An antibody against SH2 domain-containing protein 1A, edit by edit

The surface this antibody covers on SH2 domain-containing protein 1A is a stretch of beta strands and the loops beside them. It mixes exposed backbone with aromatic, aliphatic and charged side chains. Every structure and outcome described here is a model's prediction, and none has been measured.

Target sequence: MEKVSVYHGNISREMGEKLLSDAGKDGSYLLRDSETMPGMYCLCVLHKNLVYTYRVHQTSTGSWTAEAAPGVTRRLFRKVQNLISAYEKPNQGIATHLQHPVERTVTKIV

Starting antibody, heavy and light variable domains: VH: EVQLVESGGGVVQPGGSLRLSCAVSGFNFSKAAMHWVRQAPGKGLDWVSLISANGDNIYYADSVKGRFTISRDSSKNSLYLQMNSLRTEDTALYYCAKHNYGQGSSGYRGIGIWGQGTMVTVSS VL: DIQMTQSPSSLSASVGDRVTITCRASQSVEFYLNWYQQKPGKAPKLLIYVANKLQSGVPSRFSGSGSGTDFTLTISSLQPEDFATYYCQQAWNYPYTFGPGTKVDIK

Here is the predicted structure of the unmutated complex.
């Protein structure tokens, strides 16, 4: 997870929503820890000024998955990066496809 | 107010057929996945079927595959269950039920609204 | 198919007691485990989804825990209106399956 540039770690739901709102572009997205379920993550996507939150986790067999809508086939991915790439395509069962990564701030010393 | 009203239950002989209907109101039916769940008298809950909001994804319990068909008609706000080749073990109260949905992951939000059920009795 | 079991099958408890009901899946269902309450003559009511999330309008004395194969529903202080049968249900794989239920009687 630390290698995923859109992963913000243990930020609050409110901070995640603020980061997306500040970015302001439809399809802005990030990943964060779930506040209530250890080992689970939230893929947060801005669409029409609302934040849509998709629970993401690694299964007991090591695959990555997100839960979208009832009856949508559960997809398993080898890496979280593969999951992100899959949802960059339109019409994959989330509110809108992933378009604008909201990356962690990297501070560099000159 | 959300309402789910089942109808079409009755008494049939083994091998017979029935069509259950569920009239839906108080929410956007085209946005909601729907379930049928049954309960034999004095017994536990038995999941029967799910149809996705757009109707493209359909799943059945193994005990009813090939005999039961779930369908929906958004223009009539109605969910249906066609039951063929009925067996005595299909005797149950059949609930129409609405899956919860929200802003994002909704596949795991559970079955939030249930009708009162319609009784199906299959006996010789 | 994923078979669900529940323990105990029934129990009796006094108002104010802490009640614990367990649910076991025949294989991992990750966190995709829901709990329902059903009172006699009534339709089921969703209590808990994804193992530990309270459905809107459910009293905070209800809580859920667990993951994988072993799950627990807890009522921290049993109330007279909690007389019901409680069902777990997995939503990991189709077909969805319910546990056989745990009947809670109030002394």
């Amino acid at each position: 997870m630390e290698k995923v540039s859109v992963y913000h770690g243990n930020i609050s739901r409110e901070m995640g929503e603020k980061l997306l709102s500040d970015a302001g572009k439809d399809g802005s997205y990030l990943l964060r820890d779930s506040e209530t379920m250890p080992g689970m993550y939230c893929l947060c996507v801005l669409h029409k000024n609302l934040v849509y939150t998709y629970r993401v986790h690694q299964t007991s067999t090591g695959s990555w998955t997100a839960e979208a809508a009832p009856g949508v086939t559960r997809r398993l991915f080898r890496k979280v990066q593969n999951l992100i790439s899959a949802y960059e395509k339109p019409n994959q069962g989330i509110a809108t496809h992933l378009q604008h990564p909201v990356e962690r701030t990297v501070t560099k010393i000159v | 107010e959300v309402q789910l009203v089942e109808s079409g239950g009755g008494v049939v002989q083994p091998g017979g057929s029935l069509r259950l209907s569920c009239a839906v109101s108080g929410f956007n039916f085209s946005k909601a996945a729907m379930h049928w769940v049954r309960q034999a008298p004095g017994k536990g809950l038995d999941w029967v079927s799910l149809i996705s909001a757009n109707g493209d994804n359909i799943y059945y319990a193994d005990s009813v595959k090939g005999r039961f068909t779930i369908s929906r008609d958004s223009s009539k706000n109605s969910l249906y269950l066609q039951m063929n080749s009925l067996r005595t073990e299909d005797t149950a109260l059949y609930y129409c039920a609405k899956h919860n949905y929200g802003q994002g992951s909704s596949g795991y939000r559970g079955i939030g609204i249930w009708g009162q059920g319609t009784m199906v009795t299959v006996s010789s | 198919d994923i078979q669900m079991t529940q323990s105990p099958s029934s129990l009796s408890a006094s108002v104010g007691d802490r009640v614990t009901i367990t649910c076991r899946a025949s294989q991992s269902v990750e966190f995709y485990l829901n709990w329902y309450q059903q009172k006699p003559g009534k339709a089921p009511k969703l209590l808990i989804y994804v193992a530990n999330k309270l459905q809107s309008g459910v009293p905070s004395r209800f809580s859920g825990s667990g993951s994988g194969t072993d799950f627990t529903l807890t009522i921290s202080s049993l109330q007279p209106e909690d007389f019901a049968t409680y069902y777990c249900q997995q939503a990991w794989n189709y077909p969805y399956t319910f546990g056989p239920g745990t009947k809670v009687d109030i002394k």

Numbering runs sequentially along each chain. Residues marked heavy or light belong to the antibody, and all others to the target. At the start, heavy CDR3 lies along the strand around Thr53 and reaches Glu67 and Ala68. Other heavy residues meet Pro70 and Gly71, while light CDR1 covers Met40, His57, Thr59 and Ser60. Each variant is built on the working design, the best so far, and compared with it.

Q: Heavy Ser105 rests against Tyr54 and hydrogen-bonds to the Glu67 backbone. Light Trp92 packs on Thr59 and Arg74, bonding to the latter through its backbone. What do heavy Ser105Lys and light Trp92Tyr do together?

A: They are expected to reduce affinity sharply and are dropped. The variant has no reliable docked position. Lysine may crowd the serine's site, or tyrosine may cover too little surface, but the effects cannot be separated.

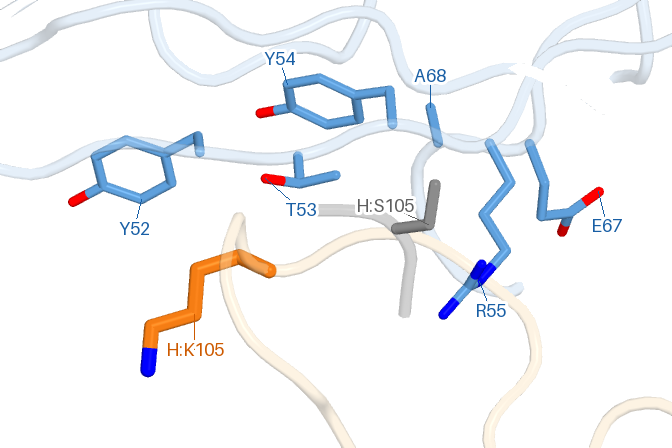
Heavy Ser105Lys is overlaid on the earlier pose near Tyr54, Glu67 and Ala68, with the old side chain gray, the new one orange and target residues blue. These views use one predicted model apiece and draw its polar contacts as dashes; the discussion ignores those that don't recur across predictions.

Q: Heavy Gly104 only grazes Tyr52, Thr53 and Tyr54, and heavy Tyr108 packs on Glu67. How does heavy Gly104Thr with heavy Tyr108Ile fare?

A: This variant is predicted to bind more tightly and becomes the working design. Heavy Thr104 packs against Leu50 and Tyr52 and forms a backbone-to-backbone hydrogen bond with Thr53. Heavy Ile108 makes only glancing contact, and light Tyr32 gains a bond to Arg74. Threonine favors extended backbone, which plausibly helps the loop pair with the strand, though either edit could contribute.

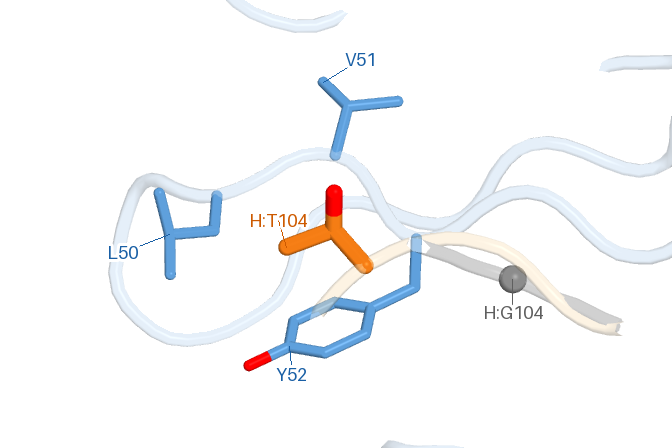
Heavy Gly104Thr is shown beside Leu50, Val51 and Tyr52, with the old binder overlaid on the new pose.

Q: Heavy His99, at the base of CDR3, sits against Pro70. What about heavy His99Tyr?

A: The edit is computed to be unfavorable, so histidine stays. Tyrosine still meets Pro70, heavy Tyr101 joins it, and light Tyr32 gains a bond to Glu67. These contacts do not explain the loss.

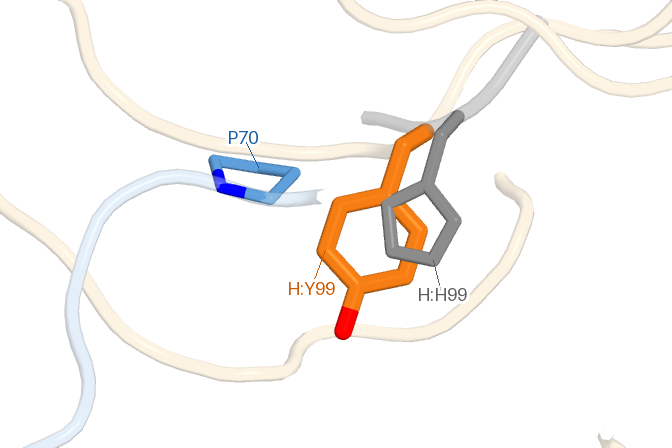
Heavy His99Tyr is shown next to Pro70.

Q: Heavy Thr104 touches Leu50 and Tyr52 and pairs with the Thr53 backbone. What happens with heavy Thr104Tyr?

A: Binding is predicted to be weaker, and threonine stays. Tyrosine keeps Leu50 but loses Tyr52 and the backbone bond, while heavy Tyr101 picks up Pro70. The large ring probably cannot sit against the strand as threonine does.

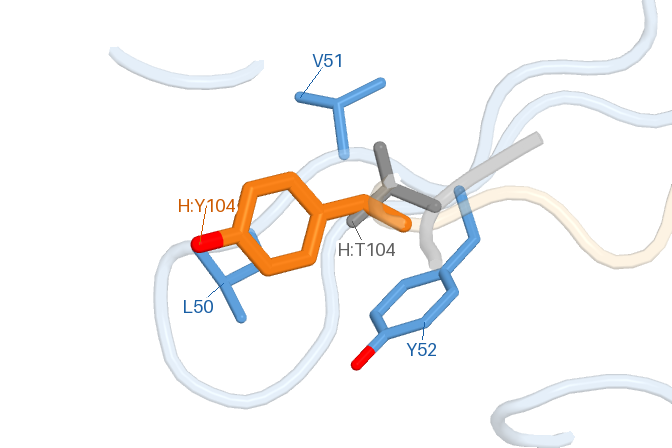
Heavy Thr104Tyr is shown with Leu50, Val51 and Tyr52.

Q: Heavy Ser106 pairs with the Thr53 backbone and touches Tyr54, and light Ser28 brushes Ser60. Light Tyr32 packs on His57, Glu67 and Arg74, hydrogen-bonding to His57 and Arg74. What follows from heavy Ser106Arg, light Ser28Tyr and light Tyr32Gln?

A: The combination is predicted to impair binding severely, leaves the docking uncertain and is discarded. Losing the well-connected ring of light Tyr32 is a plausible cause, though no edit is tested alone.

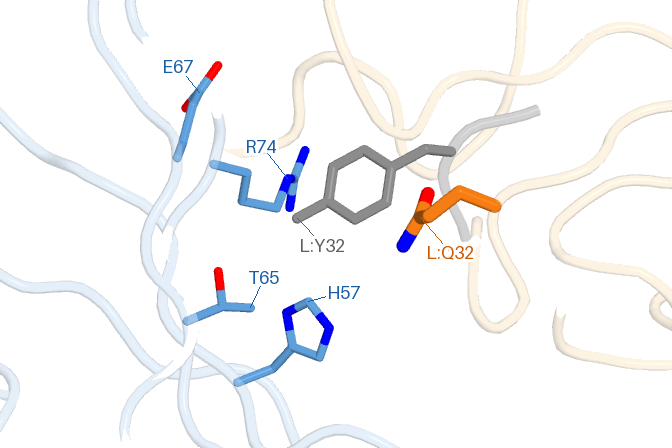
Light Tyr32Gln is shown among His57, Thr65, Glu67 and Arg74.

Q: Heavy Thr104 still holds Leu50, Tyr52 and the Thr53 backbone. What does heavy Thr104Val, which swaps a hydroxyl for a methyl, do?

A: It is expected to reduce affinity and is not kept. Valine packs only on Thr53, without the backbone bond. Heavy Ser106 loses Tyr54, and new contacts, including heavy Ser105 on Tyr52, do not compensate. Since valine and threonine are nearly the same shape, the hydroxyl may help set the loop's conformation.

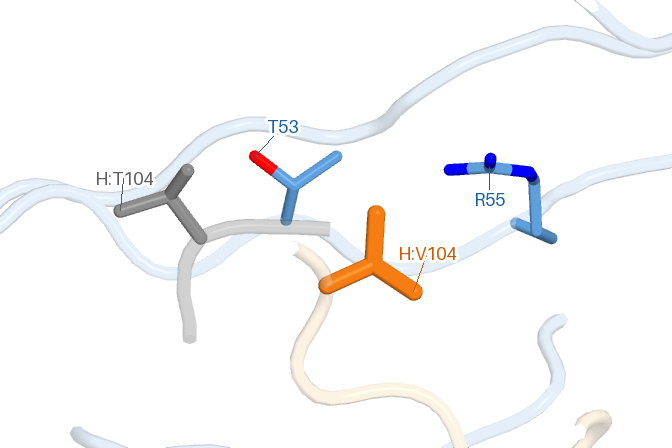
Heavy Thr104Val is shown near Thr53 and Arg55, with the old binder overlaid on the new pose.

Q: Heavy Ser52 lightly touches Pro70 and Gly71. Light Glu30 packs on His57 and Thr59 and bonds to Ser60's side chain and backbone, while light Phe31 leans on Met40. How do heavy Ser52Thr, light Glu30Tyr and light Phe31Gly fare?

A: Predicted binding is far weaker, with no dependable pose, and the edits are dropped. Removing a carboxylate that accepts hydrogen bonds and a neighboring hydrophobic ring may undo the grip of light CDR1, although the heavy edit could also matter.

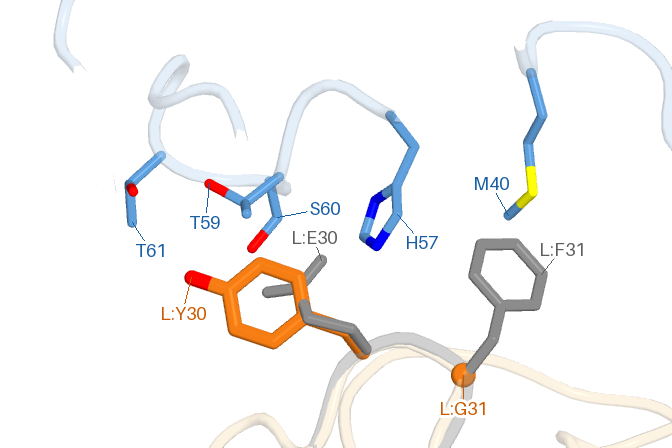
Light Glu30Tyr and light Phe31Gly are overlaid on the earlier pose near Met40, His57, Thr59 and Ser60.

Q: Heavy Tyr101 has no steady target contact, heavy Ser106 holds Thr53 and Tyr54, and heavy Ile108 skims Glu67, Ala68, Pro70 and Arg74. What do heavy Tyr101Trp, Ser106Pro and Ile108Ser bring?

A: Together they are expected to enhance affinity, and all enter the working design. Heavy Trp101 also lacks a steady contact, and heavy Ser108 just reaches Arg55 and Glu67. Heavy Pro106 keeps Tyr54 but loses the Thr53 bond, while light Trp92 gains packing on Thr59. The contacts do little to explain the gain, which may come from loop shape.

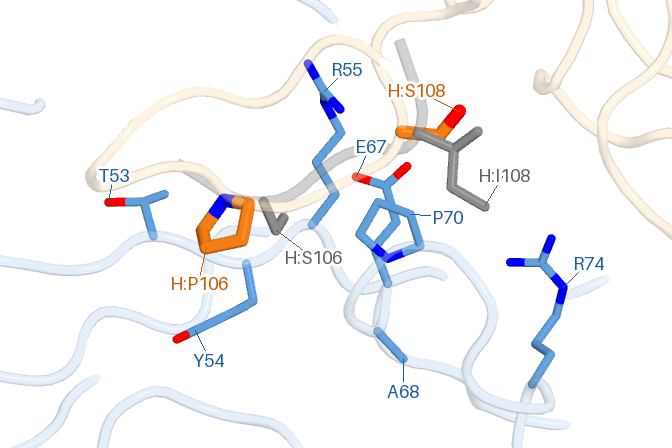
Heavy Ser106Pro and heavy Ile108Ser are shown with Thr53, Tyr54, Arg55 and Glu67.

Q: Heavy Gln103 now only grazes Tyr52, next to heavy Thr104 on Leu50, Tyr52 and Thr53. What about heavy Gln103Leu with heavy Thr104Tyr?

A: Predicted affinity is about the same, so the working design stands. Heavy Leu103 takes over threonine's packing and backbone bond. Heavy Tyr104 packs on Arg13 and Thr53 and bonds to Glu17, while heavy Ser105 bonds to Thr53 and Arg55. The loop seems to slide along the strand, trading one set of contacts for another.

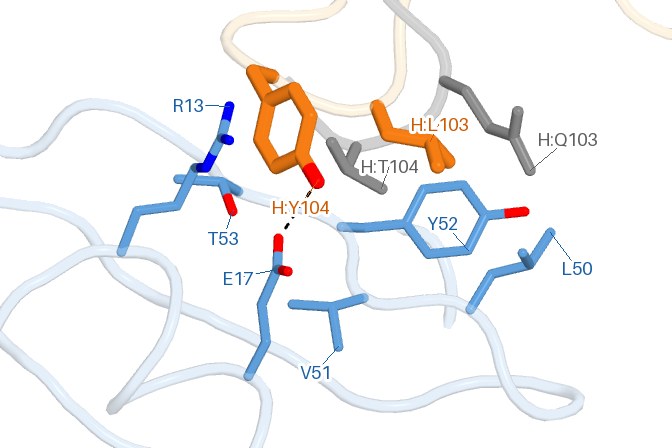
Heavy Gln103Leu and heavy Thr104Tyr are shown with Arg13, Glu17, Leu50, Tyr52 and Thr53, with the old binder overlaid on the new pose.

Q: Heavy Ser108 makes faint contact with Arg55 and Glu67. What does the reversal heavy Ser108Ile do?

A: It is computed to be roughly neutral, and serine stays. Isoleucine packs on Glu67 and Pro70, and its backbone bonds to Arg55 and Glu67. However, light Tyr32 lets go of Arg74 and heavy Tyr59 loses a bond to Thr73, so gains and losses may cancel.

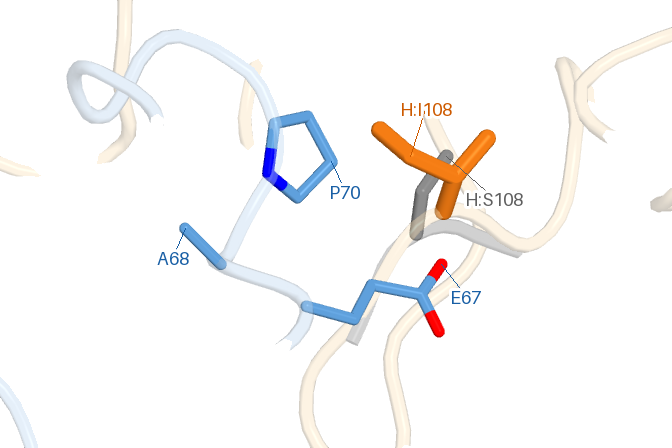
Heavy Ser108Ile is shown beside Glu67, Ala68 and Pro70.

Q: Heavy Gly107 skims Glu67, light Glu30 holds His57, Thr59 and Ser60, and light Tyr94 bonds to the Gly71 backbone. What comes of heavy Gly107Asn, light Glu30Lys and light Tyr94Trp?

A: A large drop in affinity is predicted, and the variant, which finds no convincing placement, is set aside. Lysine cannot accept hydrogen bonds as glutamate does, tryptophan lacks tyrosine's hydroxyl, and asparagine adds bulk. Any of these could be responsible.

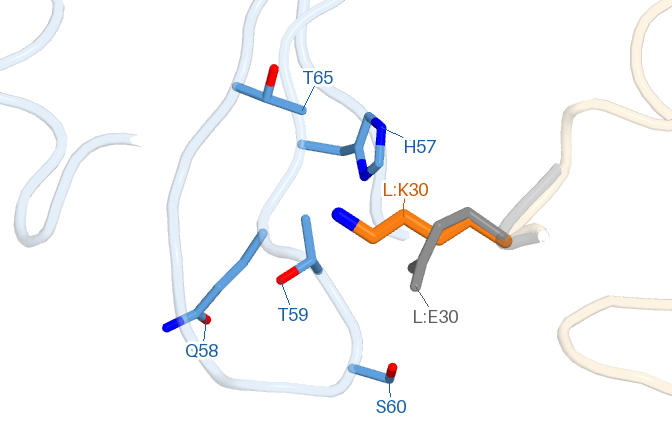
Light Glu30Lys is overlaid on the earlier pose near His57, Thr59 and Ser60.

Q: Light Lys53 hydrogen-bonds to Thr36 and packs on Met37. How does light Lys53Arg compare?

A: Binding is expected to change little, and lysine stays. Arginine merely brushes Thr36, and heavy Tyr59 loses its Thr73 bond. The lysine's contacts therefore seem to contribute little.

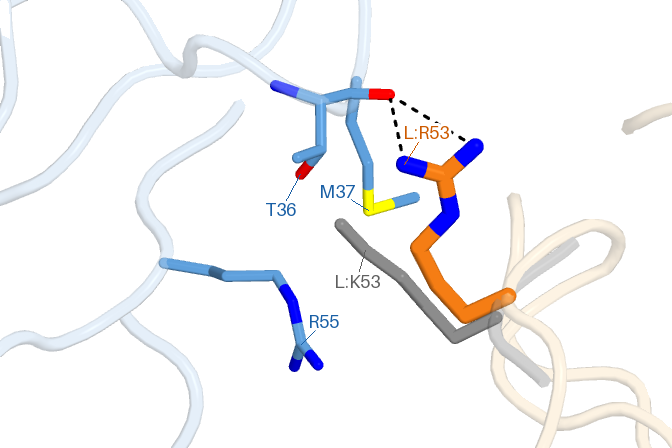
Light Lys53Arg is shown near Thr36, Met37 and Arg55.

Q: Heavy Thr104 lies on Leu50, Tyr52 and Thr53, and light Asn52 hardly reaches Met37. What happens when heavy Thr104Tyr accompanies light Asn52Val?

A: The pair is computed to make no real difference and is not adopted. Heavy Tyr104 moves to Arg13, Thr53 and Arg55, while heavy Gln103 and heavy Trp101 cover Leu50 and Tyr52. Light Val52 gains Met37 as light Lys53 loses it. Tyrosine appears tolerable when neighbors take over the surface it vacates.

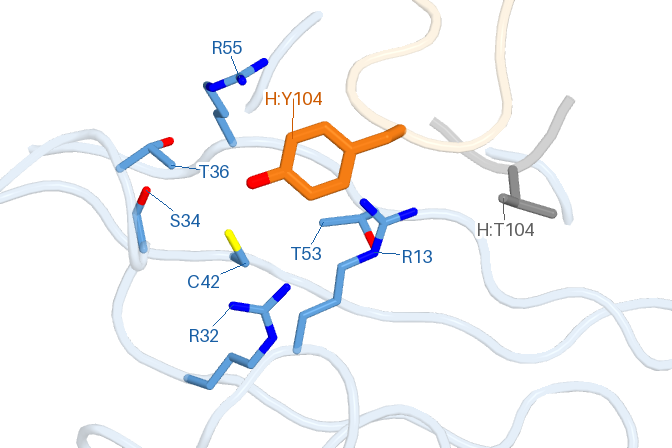
Heavy Thr104Tyr is shown near Arg13, Thr53 and Arg55, with the old binder overlaid on the new pose.

Q: Heavy Pro106 packs against Tyr54. What is the effect of heavy Pro106Gln?

A: The edit is predicted to improve binding and joins the working design. Glutamine keeps Tyr54 and restores the backbone bond with Thr53, probably because it has the backbone NH that proline lacks. The heavy Ser108 backbone also bonds to Arg55, light Val50 meets Arg55, and light Phe31 reaches His57. Light Tyr32 releases Arg74, and heavy Tyr59 loses its Thr73 bond.

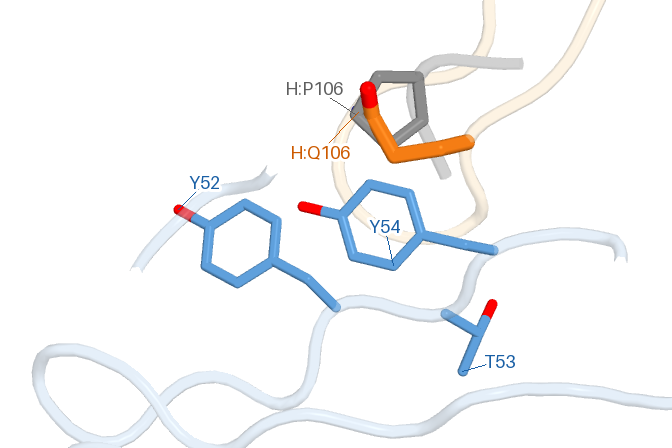
Heavy Pro106Gln is shown alongside Tyr52, Thr53 and Tyr54.

Q: Light Phe31 now spans Met37, Met40 and His57. What does light Phe31Ile do?

A: This variant is predicted to bind more weakly, so phenylalanine stays. Isoleucine keeps both methionines but misses His57, suggesting that the ring's reach matters. Contacts also shift around Pro70 and Gly71, where heavy Tyr59 trades its backbone bond with Gly71 for one with Thr73.

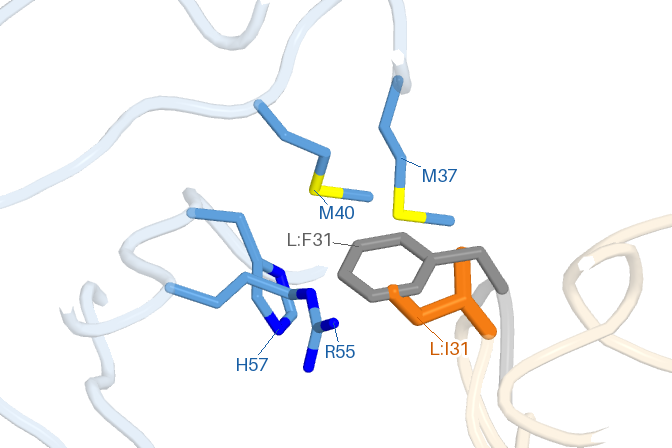
Light Phe31Ile is shown with Met37, Met40, Arg55 and His57.

The best design overall carries heavy Tyr101Trp, Gly104Thr, Ser106Gln and Tyr108Ser, with the light chain unchanged. It is predicted to bind much more tightly than the starting antibody, through a confidently modelled interface in which heavy Trp101 lies across Glu67, Ala68, Ala69 and Pro70.

Final sequences: VH: EVQLVESGGGVVQPGGSLRLSCAVSGFNFSKAAMHWVRQAPGKGLDWVSLISANGDNIYYADSVKGRFTISRDSSKNSLYLQMNSLRTEDTALYYCAKHNWGQTSQGSRGIGIWGQGTMVTVSS VL: DIQMTQSPSSLSASVGDRVTITCRASQSVEFYLNWYQQKPGKAPKLLIYVANKLQSGVPSRFSGSGSGTDFTLTISSLQPEDFATYYCQQAWNYPYTFGPGTKVDIK

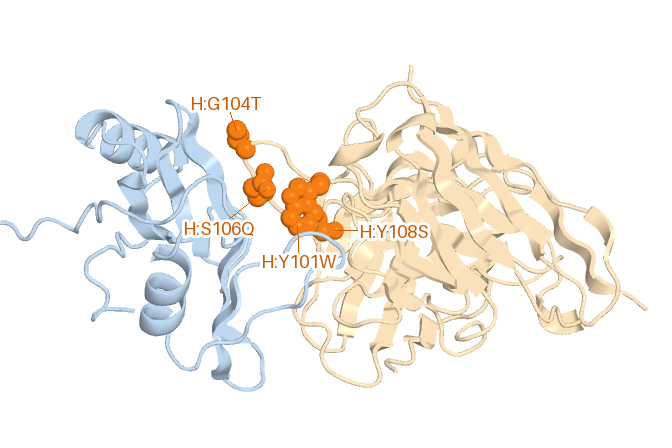
The final complex has the target in pale blue, the binder in pale orange and the side chains that differ from the start as orange spheres.

The predictions favor a heavy CDR3 that pairs backbone to backbone with Thr53 while covering Leu50, Tyr52 and Tyr54. Threonine suits heavy 104, where valine does worse and tyrosine at best breaks even. Glutamine beats proline at heavy 106, and heavy 108 accepts serine or isoleucine. Around Pro70, the favored design keeps histidine rather than tyrosine at heavy 99, with tryptophan at heavy 101. Heavy Tyr59 and light Tyr94 supply hydrogen bonds to the Gly71 backbone.

On the light side, the predictions favor glutamate at light 30 facing Ser60, a phenylalanine ring at light 31 bridging the methionines and His57, and the aromatic light Tyr32 and light Trp92 near His57 and Arg74. Light 53 takes lysine or arginine. The changes to avoid are shrinking light Phe31 and replacing light Glu30, Tyr32 or Trp92, although the evidence for the latter group comes only from combined edits.